Designing a minibinder against a nucleotidyltransferase family protein

The target is a nucleotidyltransferase family protein from Alphaproteobacteria, possibly a single domain of it.

Target sequence: MPDCWLVAGCLAQTVWNDAFGVPATHGISDIDLVYFDGEDLSAETEAGHATRVRALFADLGLWIDVKNEARVHLWYAEKFGTALERYVSTEDAITTFPTTSTAVGVQPRAGELHVFAPYGLSDLLGMIVRPNKKQITQAVYEAKVKKWQARWPGLRIVAW

The site spans helices, strands and loops. It is largely hydrophobic, with charged residues among the nonpolar ones. The binder has 91 residues, with three helices at the interface and an aspartate-rich tail.

Starting binder sequence: QDDDDEEDSKQTLRLLRIIVKQMKKGGGSFLIRMFLLALIALVDDPEDAIEALKKFIRRLEQKVDDDDDDDDDDDDDDDDDDDDSRDLRRQ

Folding the sequences together gives this model.
């Protein structure tokens, strides 16, 4: 899985759990892995990667989502009703994530952790949830926020 | 410009320290496994992935010992599956 990043919700939820003094795994049910392979856009290869990763970590008790960001444009319009121009990298896809606090990825490189945060880390580190209107709708944002507020009541929510 | 880069570096380091702290606090194996999932993406061979994971765990454990105390290993099962976690661009 080339150009692979651990992204989005689990990173933000880790920070929230630290800030609010709750258990480290509180509210974390899903792990998001995204990669970029422009040379193999098949759903079968993506599913094969997901199956391999889930088998290796079956004892975590978490849902592991694996997506090739290079193929999202092939299914996005059918699912969401609007065409999407193909991404050019995993970072390009991260810029479209629903909030400024969840548009964050980490990647191990040469024994270090590289962080990509196209909208900065101030909102995440400040417990602020702010919409990134680049690709999502108000209804999607408000549904996400409602679920997060139930689990982390101290979050500071920016209205749409 | 140099101030903006320095502030970004400080915030990045702060995020990484929080992640490492919570990895130890959350039972060690849970959050370390979250980051090891990213390492698997860099290797096509499961045996190479395992060896890379072992090296990465040792580096993380050394870094965490500099910042915080060891925590108990607690495995929490949280059954709150969420549609938005399964599809980043949906809805």
């Amino acid at each position: 899985m080339p150009d692979c990043w651990l992204v989005a919700g689990c990173l933000a939820q880790t920070v929230w759990n630290d800030a609010f003094g709750v258990p480290a795994t509180h509210g974390i049910s899903d792990i998001d892995l995204v990669y970029f392979d422009g040379e193999d856009l098949s759903a079968e290869t993506e599913a094969g990667h997901a199956t391999r990763v889930r088998a290796l970590f079956a004892d975590l008790g978490l849902w592991i989502d694996v997506k090739n960001e290079a193929r999202v444009h092939l299914w996005y319009a059918e699912k969401f009703g609007t065409a999407l121009e193909r991404y050019v990298s995993t970072e390009d896809a991260i810029t479209t994530f629903p909030t400024t606090s969840t548009a964050v990825g980490v990647q191990p490189r040469a024994g270090e952790l590289h962080v990509f945060a196209p909208y900065g880390l101030s909102d995440l580190l400040g417990m602020i949830v702010r919409p990134n209107k680049k690709q999502i709708t108000q209804a999607v944002y408000e549904a996400k926020v409602k679920k997060w507020q139930a689990r982390w009541p101290g979050l500071r929510i920016v209205a749409w | 410009q140099d101030d903006d880069d320095e502030e970004d570096s400080k915030q990045t380091l702060r995020l990484l320290r929080i992640i490492v702290k919570q990895m130890k606090k959350g039972g060690g194996s849970f959050l370390i496994r979250m980051f090891l999932l990213a390492l698997i993406a860099l290797v096509d061979d499961p045996e190479d992935a395992i060896e890379a994971l072992k090296k990465f765990i040792r580096r993380l454990e050394q870094k965490v010992d500099d910042d915080d105390d060891d925590d108990d290993d607690d495995d929490d099962d949280d059954d709150d599956d969420d549609d938005d976690s399964r599809d980043l661009r949906r809805q």

All structures and outcomes here are computed predictions, and none has been measured. Each design is compared with the parent sequence, meaning the best one found up to that point.

1. Q: What does L37M, in the binder's second helix, do?

A: The design ranks level with the parent sequence and is set aside. Although the binder shifts, Met37 touches the same target residues as Leu37: Ile31, Leu33, Val53, Phe57 and Ile64. A flexible, nonpolar side chain of similar size seems an adequate stand-in.

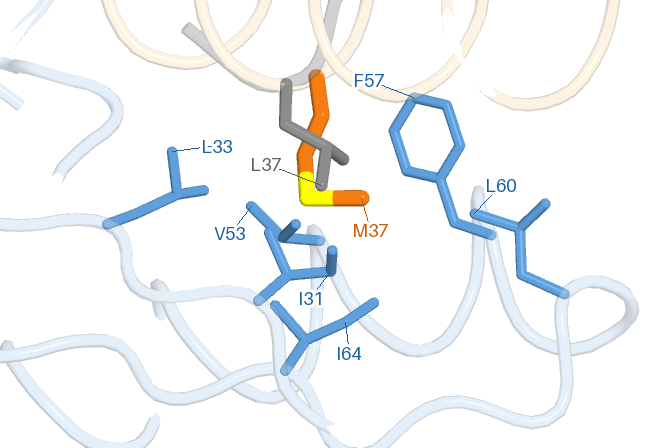
L37M beside target Ile31, Leu33, Val53 and Phe57, with the old side chain gray, the new one orange and target residues blue. These views use one predicted model apiece and draw its polar contacts as dashes; the text goes by what most predictions agree on, which may be fewer bonds.

2. Q: How does A38L, one position along, compare?

A: It ranks higher and becomes the parent sequence. Ala38 reaches only target Pro108, whereas Leu38 also lies against Cys4 and Trp5. The larger side chain probably fills space that alanine leaves empty, outweighing a few contacts lost as the binder moves.

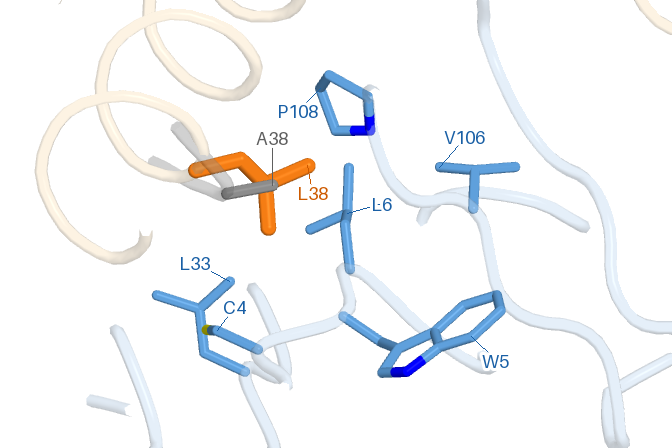
A38L with target Cys4, Trp5, Leu6 and Pro108.

3. Q: What follows from L37R in the second helix?

A: This substitution is predicted to weaken binding and is dropped. Arg37 keeps target Phe57 and forms a salt bridge with Asp59, but gives up Leu33 and Val53 as the binder repositions. The ion pair apparently cannot repay the loss of nonpolar packing.

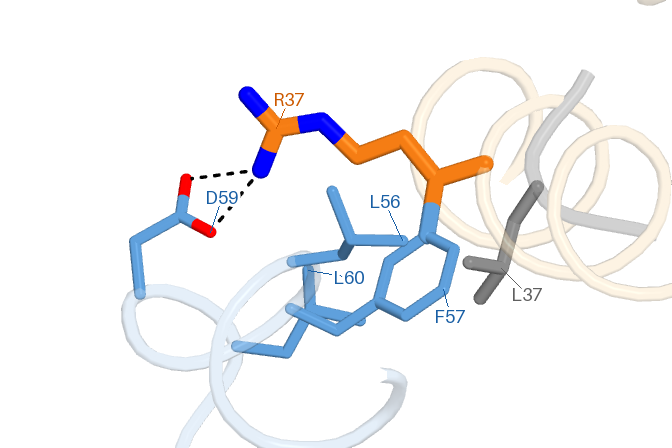
L37R near target Phe57 and Asp59, with the old binder laid onto the new pose.

4. Q: What is the effect of D84W, in the binder's tail?

A: The ranking holds steady, so the parent sequence stays. Asp84 only grazes target Lys144 and Trp148, and Trp84 finds no lasting partner. A large aromatic ring presumably offers little without a surface to rest on.

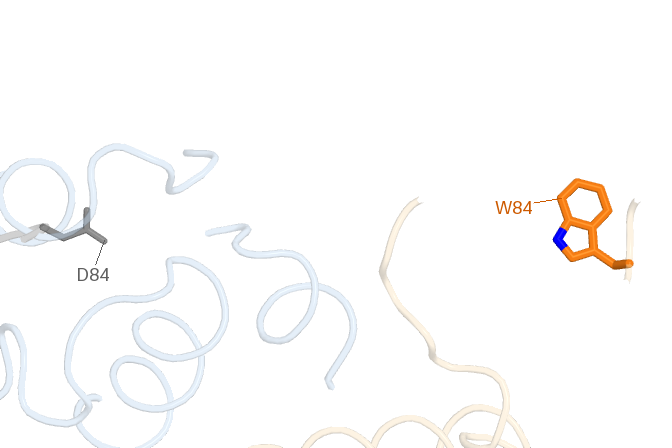
D84W, with the old binder laid onto the new pose and no target residue close enough to draw.

5. Q: How does I18T, in the first helix, fare?

A: It ranks lower and is discarded. Thr18 still meets target Val15 and Asp18, but the binder shifts and its Gln22 loses a hydrogen bond to that aspartate. Threonine is smaller and more polar than isoleucine, so it probably covers the valine less well.

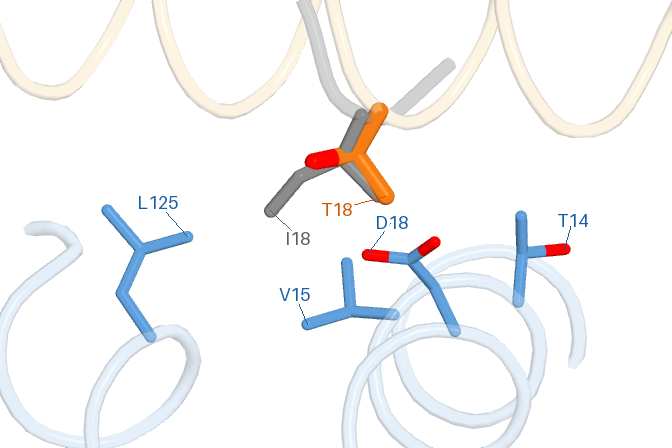
I18T with target Thr14, Val15, Asp18 and Leu125.

6. Q: What happens with R33F, in the second helix?

A: Predicted binding weakens, and the substitution is not kept. Arg33 lies against target Phe57 and Leu60 while forming a salt bridge with Asp59. In the altered pose, Phe33 touches only Cys10. Arginine probably suits this spot because it combines a greasy stem with a charged tip.

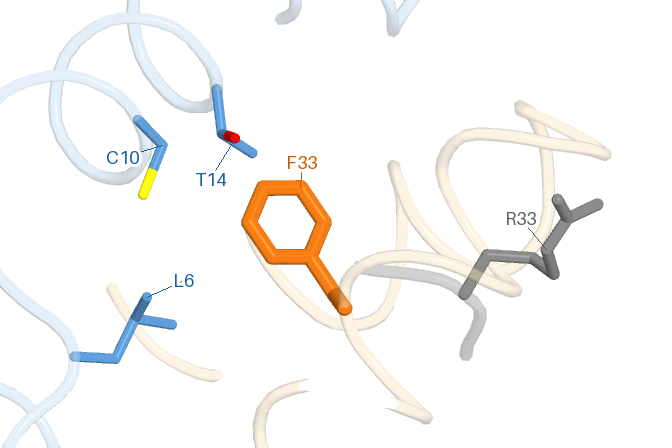
R33F near target Leu6, Cys10 and Thr14, with the old binder laid onto the new pose.

7. Q: What does D84N do in the tail?

A: The design ranks about the same and is set aside. Asn84 lacks even the aspartate's faint contact with target Lys144 and Trp148, suggesting that the negative charge here contributes little.

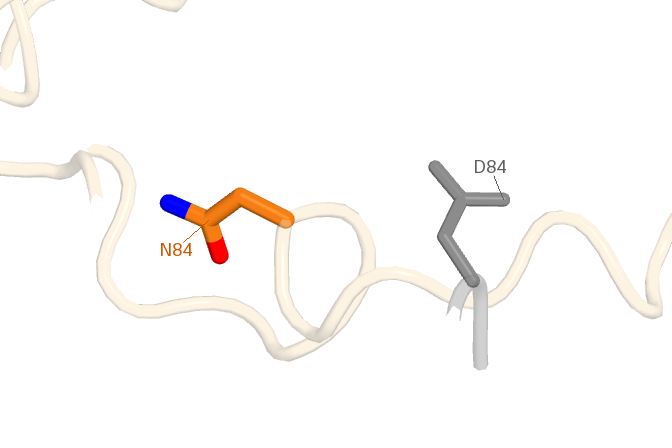
D84N, with the old binder laid onto the new pose and no target residue within drawing range.

8. Q: How do A41G and L42M, late in the second helix, perform together?

A: They leave the ranking essentially unchanged, and neither is retained. Ala41 brushes target Met1, while Gly41 makes a backbone hydrogen bond with it. Met42 trades leucine's contact with target Cys4 for Gln107 and Pro108. Gains and losses may cancel, but the pair does not reveal the separate effects.

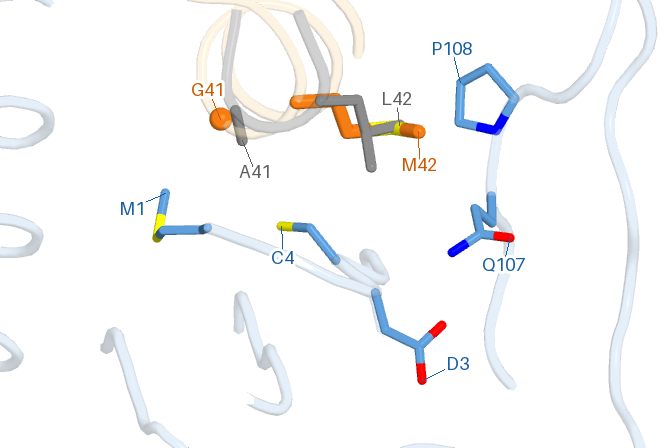
A41G and L42M with target Met1, Cys4, Gln107 and Pro108.

9. Q: What comes of pairing K21R in the first helix with I40V in the second?

A: The pair is predicted to strengthen binding, and both enter the parent sequence. Arg21 preserves lysine's salt bridge with target Asp18. Val40 rests against target Phe57, where Ile40 has no stable contact, and binder Leu36 reaches that ring too. Arginine may hold the carboxylate better, or valine may allow a closer fit; neither can take the credit alone.

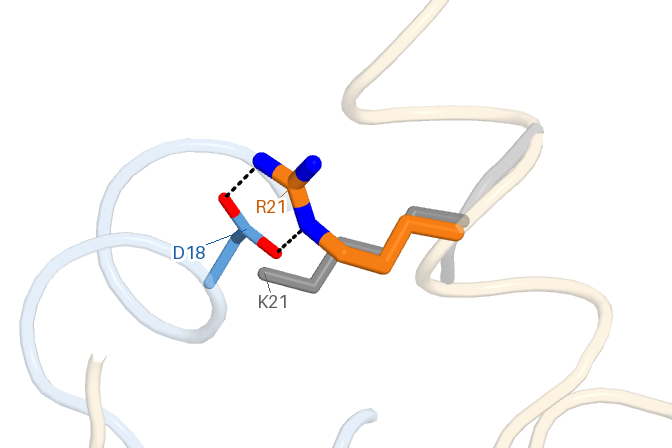
K21R with target Asp18.

10. Q: What do D83Y and R86V, both in the tail, do?

A: The design ties with the parent sequence, which stays in place. Neither position holds on to the target before or after. A salt bridge appears between binder Asp44 and target Arg52, without an evident benefit.

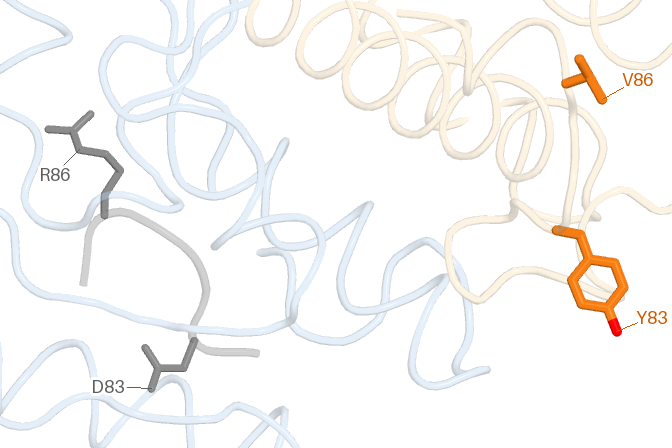
D83Y and R86V, with the old binder laid onto the new pose and no target residue near enough to show.

11. Q: How does F30L, early in the second helix, compare?

A: It ranks higher and is carried forward. Leu30 keeps phenylalanine's contacts with target Thr25, Ile28 and Leu62 and adds Leu60, while binder Met34 now reaches Ile28. A branched side chain may nest among these loop residues better than a flat ring. The Asp44 salt bridge also forms, though design 10 suggests it is not enough by itself.

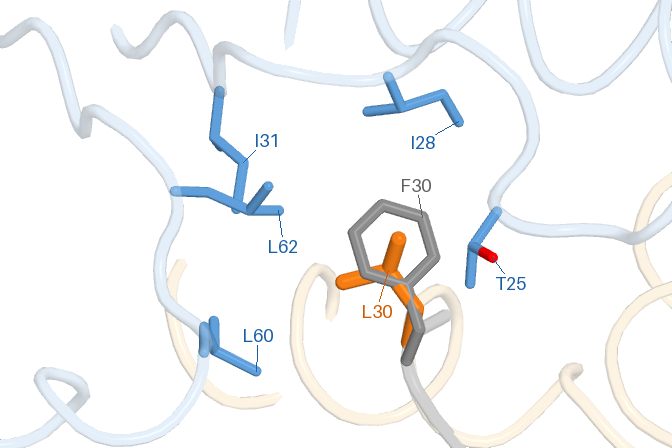
F30L with target Thr25, Ile28, Leu60 and Leu62.

12. Q: What is the result of L37Y in the second helix?

A: The design ranks far lower and is dropped. Tyr37 gains target Leu60 and a hydrogen bond to the Phe57 backbone, but loses target Leu33. The binder shifts, and its Val40 leaves Phe57. Together with the methionine and arginine results, this suggests a pocket suited to medium-sized, nonpolar side chains.

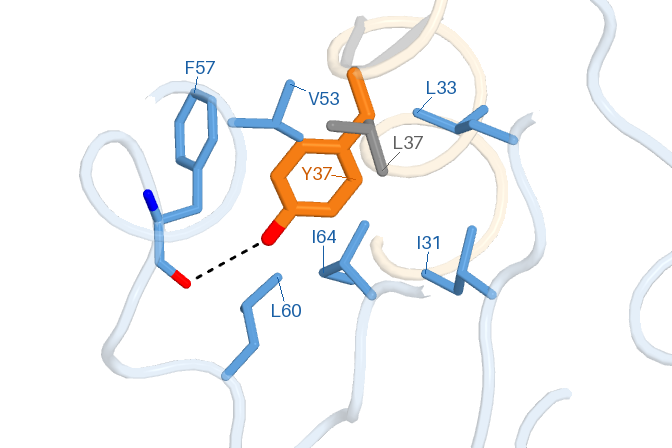
L37Y with target Ile31, Leu33, Phe57 and Leu60.

13. Q: How does D84Q, in the tail, fare?

A: No real change in rank results, and Asp84 stays. Neither aspartate nor glutamine makes a persistent target contact. With tryptophan and asparagine also neutral, this position appears to matter little.

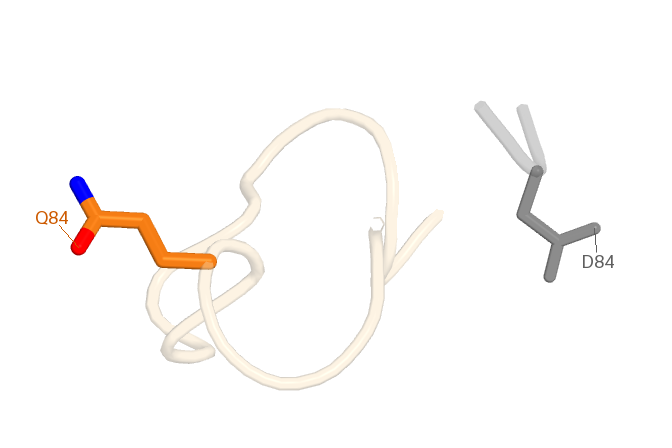
D84Q, with the old binder laid onto the new pose and no target residue close enough to appear.

14. Q: What does L38P do within the second helix?

A: It is predicted to weaken binding, so Leu38 remains. Pro38 keeps target Cys4, Trp5, Leu6 and Pro108 and adds Leu33, so its own contacts do not explain the drop. Proline lacks the backbone NH that a helix needs and may distort this one. Consistent with that, binder Leu30 and Met34 lose target Ile28, and binder Phe35 loses target Leu113.

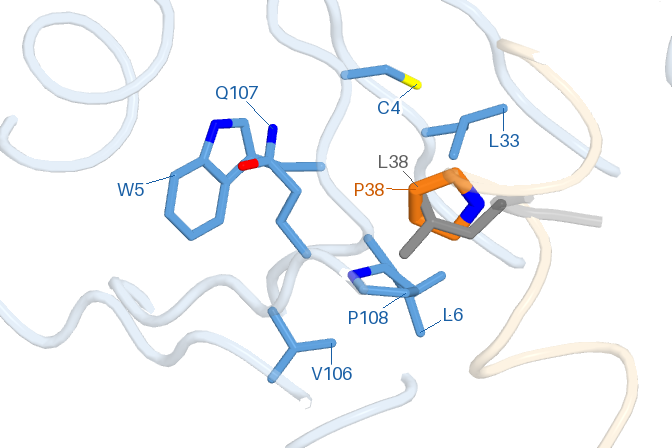
L38P with target Cys4, Trp5, Leu6 and Pro108.

15. Q: What happens when R33L and M34N are combined in the second helix?

A: The ranking falls sharply, and neither is kept. Binder Arg33 engages target Phe57, Asp59 and Leu60, and Met34 engages Cys10, Ile28 and Ile31; neither replacement makes a steady contact. Binder Leu30 also loses target Thr25, Ile28 and Leu62. Removing the charge and putting a polar amide on a greasy surface could both hurt, in unknown proportions.

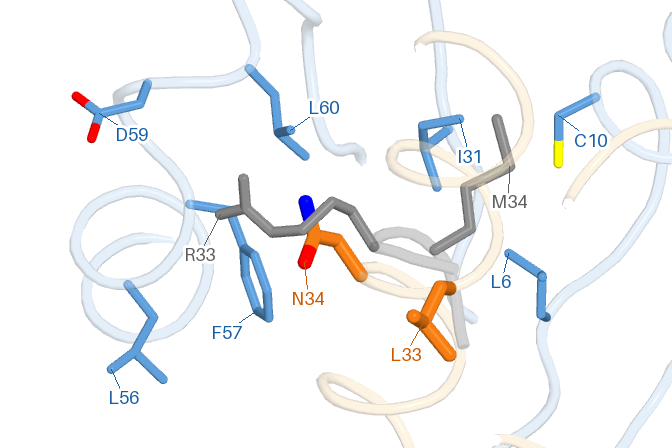
R33L and M34N with target Cys10, Ile31, Phe57 and Asp59.

16. Q: How does M34W, in the second helix, compare?

A: Predicted binding is much weaker, and Met34 stays. Trp34 keeps methionine's target partners, Cys10, Ile28 and Ile31, and adds Leu6 and Leu62. However, the binder shifts and its Leu30 loses Ile28 and Leu62. The bulky indole probably gains its contacts by crowding out this neighbour.

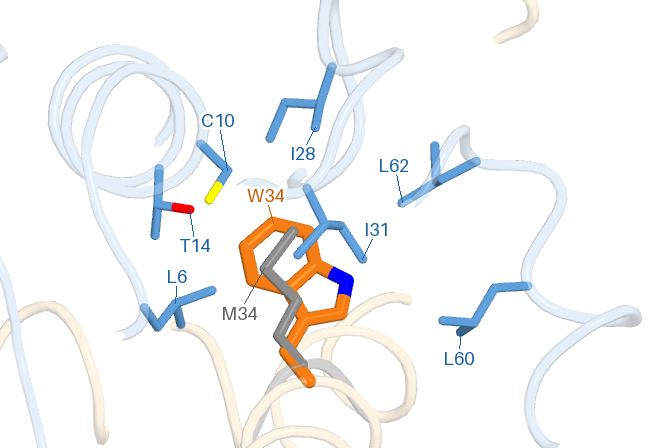
M34W with target Leu6, Cys10, Ile28, Ile31 and Leu62.

The best overall is design 11, which carries A38L, K21R, I40V and F30L. It ranks far higher than the starting binder, and its interface is predicted with confidence.

Final binder sequence: QDDDDEEDSKQTLRLLRIIVRQMKKGGGSLLIRMFLLLLVALVDDPEDAIEALKKFIRRLEQKVDDDDDDDDDDDDDDDDDDDDSRDLRRQ

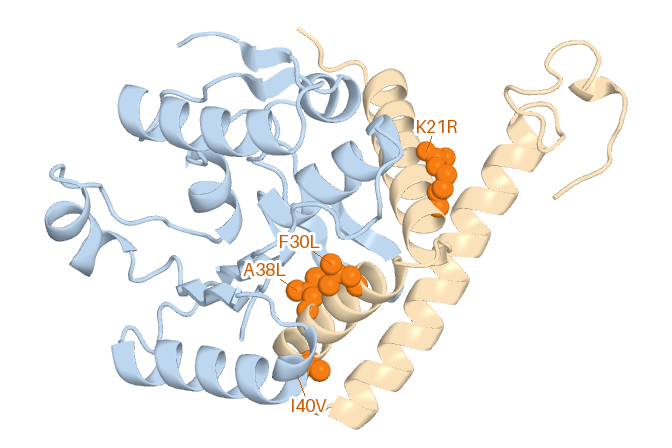
The final complex, with the target pale blue, the binder pale orange and side chains that differ from the start as orange spheres.

The predictions favor a second helix that presents medium-sized, nonpolar side chains to the target. That means leucine at binder position 30 against target Ile28, Leu60 and Leu62, and methionine at 34 against Cys10, Ile28 and Ile31. Position 37 takes leucine or methionine for the pocket around target Val53 and Phe57, and position 38 takes leucine against Cys4, Trp5 and Pro108.

Around this core, the predictions favor binder Arg33 beside target Asp59 and binder Ile18 over target Val15. Binder Arg21, facing target Asp18, and Val40, on target Phe57, are supported only as a pair. Binder Leu15, Leu16, Phe35 and Phe56 cover the target's Val106, Pro108, Leu113, Val115 and Leu121 in the model, though no substitution tests them.

The results argue against tryptophan at binder position 34, tyrosine or arginine at 37, phenylalanine at 33, threonine at 18 and proline at 38. The tail substitutions bring no predicted gain. Overall, the predictions favor side chains that fit while leaving their neighbours' contacts intact.